Designing a nanobody against a 4Fe-4S ferredoxin-type domain-containing protein

Target sequence: MKIKEKFAYWKGVPREEIEWHPTIDETKCVGCGMCATSCGREVFGYNFENNKSYVANPYHCMVGCTSCESWCIYHAISFPDKEKVRDFIKRKNILEKAKKELKEKFKQK

Starting nanobody, numbered sequentially along its chain: QVQLQESGGGLVQAGGSLRLSCAASGSISYDNPMGWYRQAPGKQREFVAISHLDLLMYAGSVKGRFTISRDNAKNTVYLQMNSLEPEDTAVYYCNVLDGRDYYWGQGTQVTVSA

All structures and outcomes described here were predicted by computer, and none was measured experimentally.

The first design carried L97W/G99V in the nanobody's CDR3 loop, and computed binding went down. Originally, Leu97 lay against target Tyr74, and the Gly99 backbone hydrogen-bonded to target His75. The altered nanobody could not be placed reliably. The larger side chains may have crowded the site, but neither could be blamed individually.

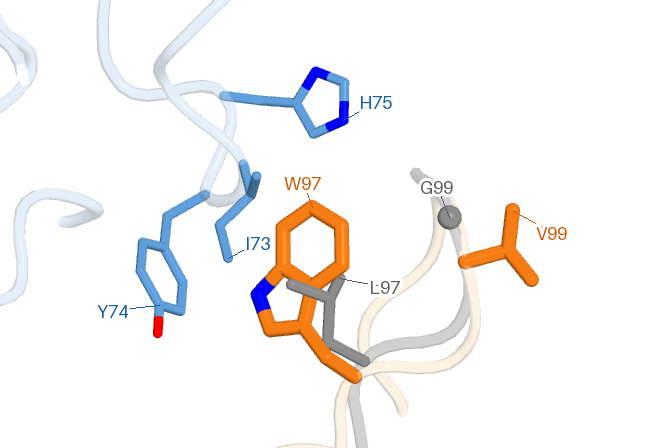
L97W/G99V beside target Ile73, Tyr74 and His75, with old side chains in gray, new ones in orange and target residues in blue. Here and below, any dashes link polar atoms that lie close in one sampled model; some don't hold up in repeat predictions, and the text doesn't count them.

M57H, in CDR2, left computed binding about the same. Histidine rested against target Val30 and Cys32 just as methionine had, suggesting that this patch accepted more than one side-chain shape.

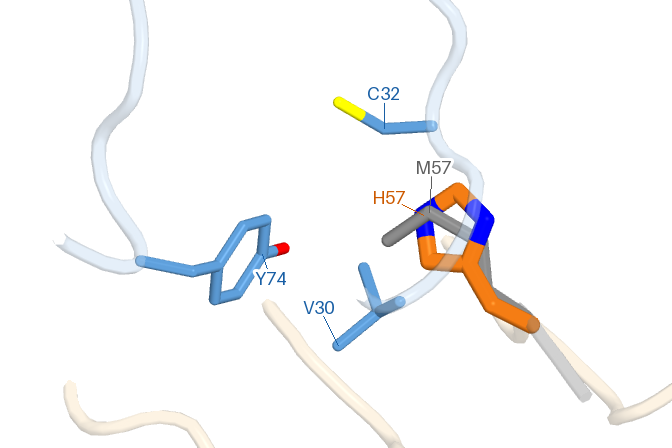
M57H with target Val30, Cys32 and Tyr74.

With P33T/Y102W, computed binding fell. Pro33 in CDR1 had contacted target Tyr74, while Tyr102 in CDR3 had hydrogen-bonded to that residue's backbone. Two partners of Tyr74 thus changed together, and no dependable arrangement of the complex emerged to show which mattered.

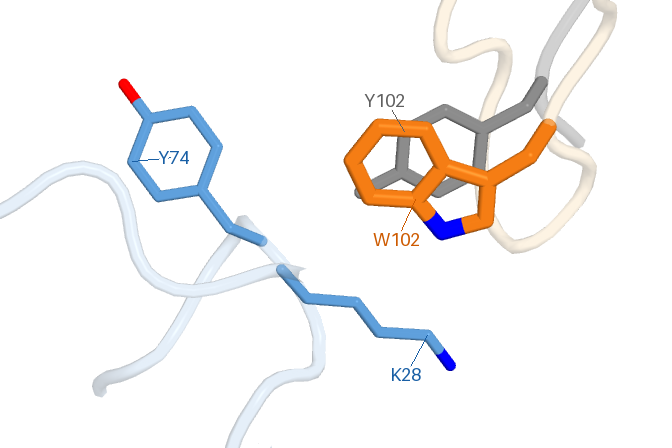
Y102W with target Lys28 and Tyr74.

The CDR2 substitution I50V made little difference to computed binding. Isoleucine had reached both Val30 and Tyr74 of the target, whereas the shorter valine reached only Val30. The lost contact appeared dispensable.

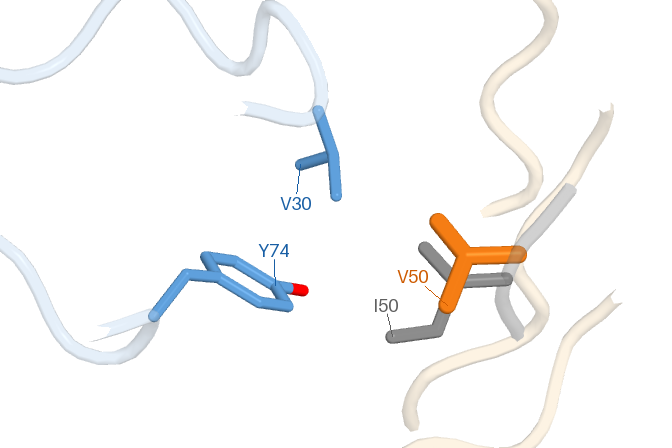
I50V with target Val30 and Tyr74.

R100K, in CDR3, also kept computed binding level. Lysine preserved the length and positive charge of arginine fairly well, and it lay against target His75 in the same way.

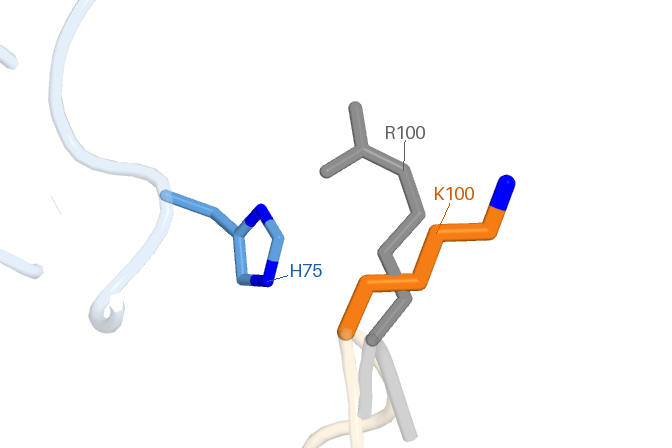
R100K beside target His75.

When G99A/Y102S was introduced, computed binding hardly moved. Ala99 only grazed target His75, without the backbone hydrogen bond that glycine had made. Ser102 lost the hydrogen bond to target Tyr74 and found no lasting partner. Neither bond seemed essential to the starting nanobody, which remained the best design so far.

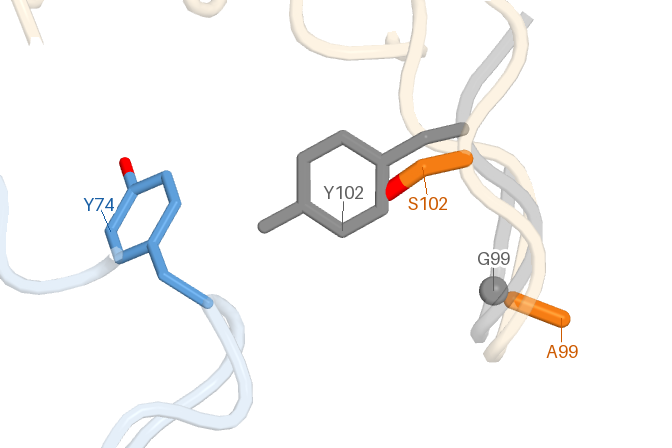
G99A/Y102S with target Tyr74.

The next design carried I50T, and computed binding went up. Threonine kept the contact with target Val30 but not Tyr74, and nanobody His52 lost its hydrogen bond to Tyr74. These losses did not explain the gain. Because the similarly sized valine had been neutral, threonine's polar hydroxyl group may have mattered more than its smaller size. I50T was carried forward.

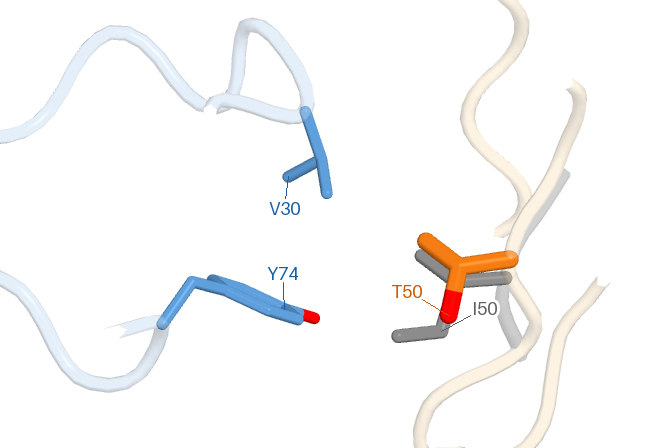
I50T with target Val30 and Tyr74.

Adding A59T in CDR2 raised computed binding again. Alanine had brushed target Asn50, and threonine lightly touched Lys52 as well. In the nanobody framework, Glu46 came against target Thr27, and Phe47 formed a backbone-to-backbone hydrogen bond with it, while nanobody Tyr102 lost a contact with target Lys28. The benefit may have come from this reseating of the framework. A59T was kept.

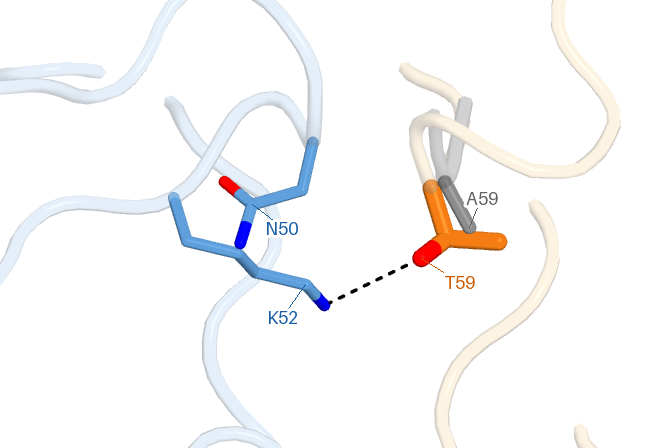
A59T with target Asn50 and Lys52.

On that background, T59D/L97I increased computed binding. Asp59 turned a glancing contact into a salt bridge with target Lys52, and Ile97 lay against target Tyr74 as leucine had. Nanobody Tyr102 took over from Arg100 in resting against target His75. Pairing opposite charges was a plausible source of the gain, although the substitutions were not tested separately. Both entered the best design so far.

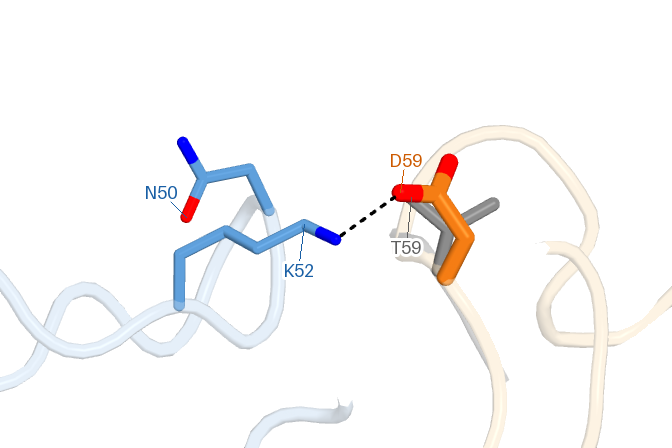
T59D with target Asn50 and Lys52.

The reversion T50I lowered computed binding. By this stage Thr50 contacted both Val30 and Tyr74 of the target, and isoleucine did likewise. Nanobody His52 regained its hydrogen bond to Tyr74, but Ile97 lost contact with that residue. Isoleucine may have changed how the target's aromatic ring sat between the loops, and Thr50 was retained.

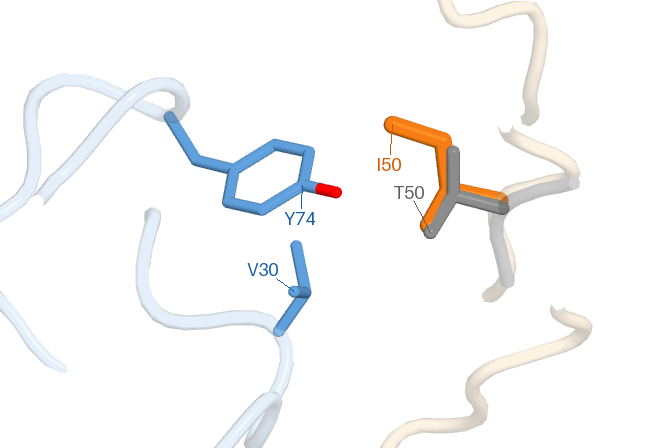
T50I with target Val30 and Tyr74.

With Y58R, in CDR2, computed binding dropped sharply. Tyr58 had made a backbone hydrogen bond to target Asn51, whereas arginine held no stable contact and the nanobody shifted. Its Glu46 and Phe47 lost their links to target Thr27, and its Thr50 left target Val30. New contacts from nanobody Thr50, His52 and Leu53 to target Tyr74, Ile73 and Cys32, respectively, did not compensate. A side chain could evidently matter even where the bond came from the backbone.

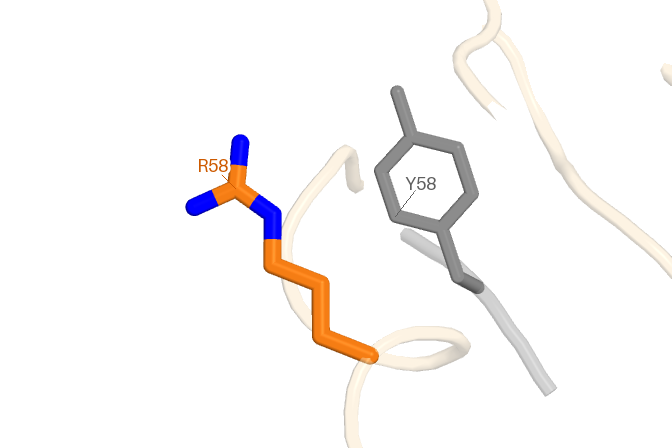
Y58R, with the earlier nanobody superimposed on the new pose and no target residue near enough to draw.

Y102I left computed binding essentially unchanged. Isoleucine could not reproduce tyrosine's hydrogen bond to the backbone of target Tyr74, but it stayed against target His75. Once again, that bond appeared optional.

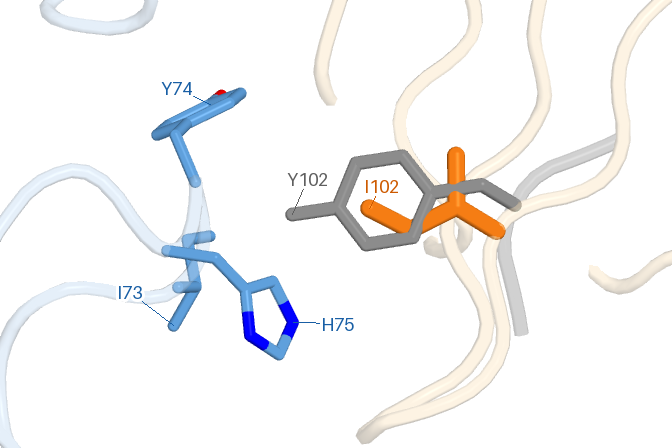
Y102I with target Ile73, Tyr74 and His75.

After D54E, in CDR2, computed binding stayed about where it was. Neither acidic side chain made a persistent contact with the target, so the added length had little to act on.

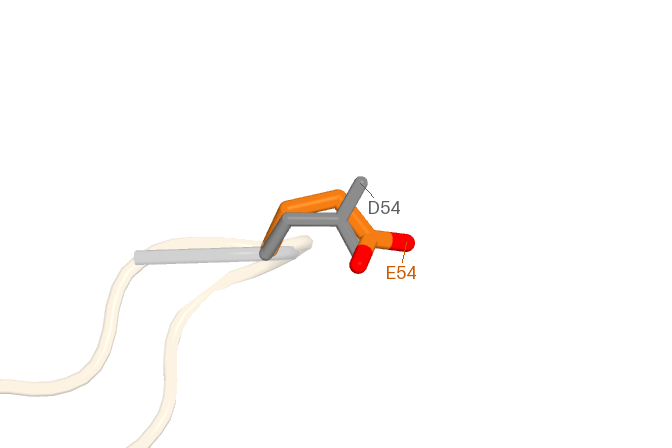
D54E, with no target residue within drawing distance.

Y102M had no appreciable effect on computed binding. Like isoleucine, methionine gave up the hydrogen bond to target Tyr74 while still touching target His75, suggesting that an aromatic ring was unnecessary here.

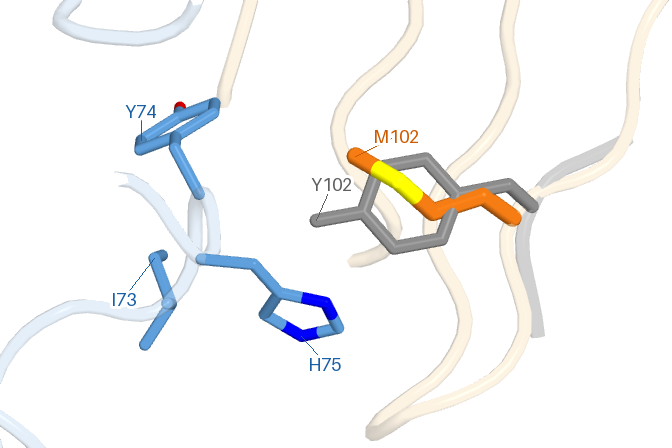
Y102M with target Ile73, Tyr74 and His75.

The pair M57Y/Y58N held computed binding steady. Tyr57 covered target Val30 and Cys32 but lacked the contact with target Tyr74 that Met57 now made. Asn58 preserved the backbone hydrogen bond to target Asn51 and added another hydrogen bond to it. A loss and a gain may have cancelled, or both may have been minor. The pair was not adopted.

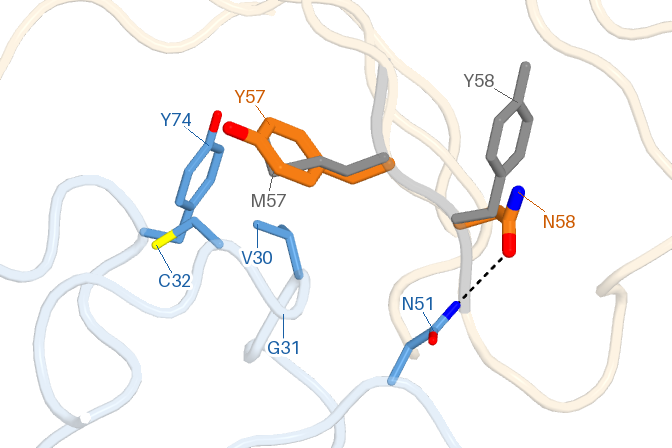
M57Y/Y58N with target Val30, Gly31, Cys32, Asn51 and Tyr74.

I97H/Y102M sent computed binding down. His97 stayed against target Tyr74 and hydrogen-bonded to the backbone of target Ile73. Met102 touched Tyr74 but had neither tyrosine's hydrogen bond nor its contact with target His75, and nanobody Pro33 lost contact with Tyr74. Since Y102M alone had been neutral, histidine was the likelier cause, by itself or in combination. Its polar ring may have disturbed the nonpolar packing around Tyr74.

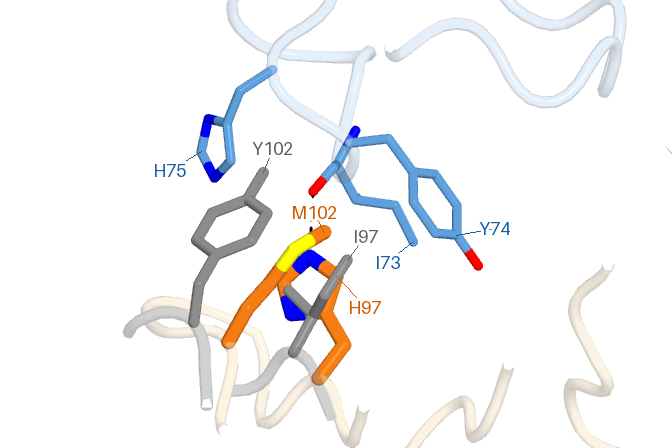
I97H/Y102M with target Ile73, Tyr74 and His75.

For M57I/Y102F, computed binding fell steeply. Ile57 kept target Val30 and Cys32 but lost Tyr74, and Phe102 lay against target Tyr74 and His75 without a hydrogen bond. Farther away, the backbone hydrogen bonds from nanobody Phe47 to target Thr27 and from nanobody Tyr58 to target Asn51 disappeared, and nanobody Gln44 replaced Glu46 against Thr27. Similar local losses had been tolerated before, so these distant changes probably mattered more, though neither substitution was tested alone.

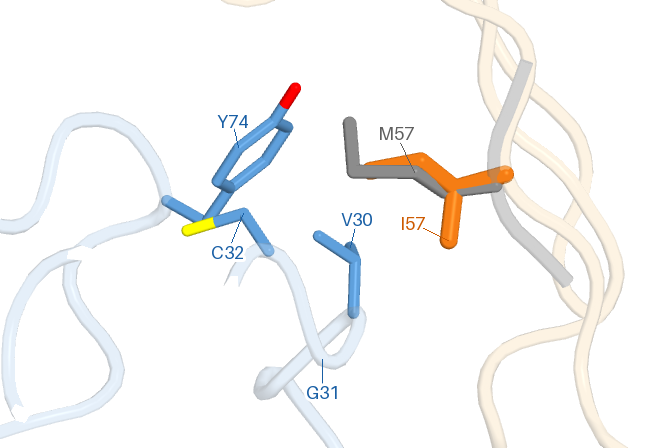
M57I with target Val30, Gly31, Cys32 and Tyr74.

T50Y/M57T produced a large decline in computed binding. Thr50 and Met57 had both contacted target Val30 and Tyr74, with methionine also reaching Cys32. After the change, the nanobody's position on the target was uncertain. A bulky tyrosine at 50, a short threonine at 57, or both may have spoiled the fit.

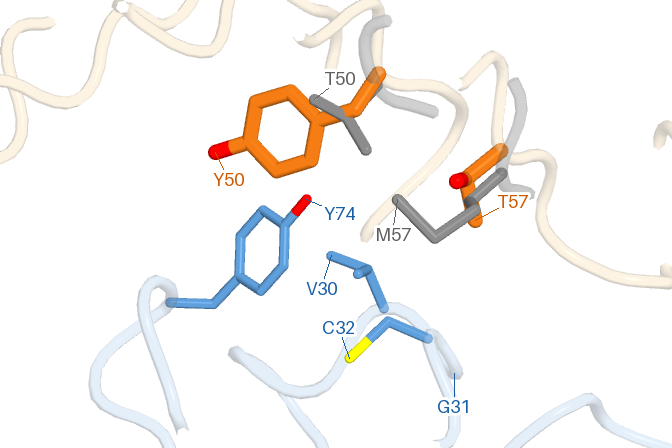
T50Y/M57T with target Val30, Gly31, Cys32 and Tyr74.

The best design overall was the one that introduced T59D/L97I, and it differed from the start by I50T/A59D/L97I. Its computed binding was far above that of the starting nanobody, and its interface was predicted with moderate confidence.

Final sequence: QVQLQESGGGLVQAGGSLRLSCAASGSISYDNPMGWYRQAPGKQREFVATSHLDLLMYDGSVKGRFTISRDNAKNTVYLQMNSLEPEDTAVYYCNVIDGRDYYWGQGTQVTVSA

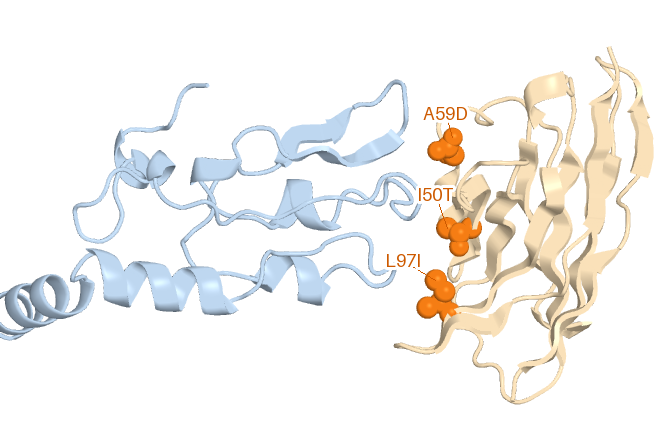
The final complex, with the target in pale blue, the nanobody in pale orange and the side chains changed from the start as orange spheres.

The predictions favored a nanobody that covered target Val30, Cys32 and Tyr74 with mostly nonpolar side chains, supplied by Pro33, Thr50, Met57 and Ile97. Position 50 did best with small, polar threonine, position 97 suited an aliphatic residue, and position 57 accepted histidine as well as methionine. An acidic residue at 59 complemented target Lys52. Backbone hydrogen bonds from nanobody Phe47, Tyr58 and Gly60 to target Thr27, Asn51 and Asn50, respectively, appeared to set the orientation. Nanobody positions 54, 100 and 102 were more forgiving, as was a small residue at 99.

The predictions disfavored arginine at 58 and a return to isoleucine at 50. They also disfavored the combinations that put large or polar rings at 50 or 97, or branched side chains at 57, along with P33T/Y102W. Preserving the backbone bonds to target Thr27 and Asn51 and the packing around target Tyr74 appeared more valuable than adding hydrogen bonds elsewhere.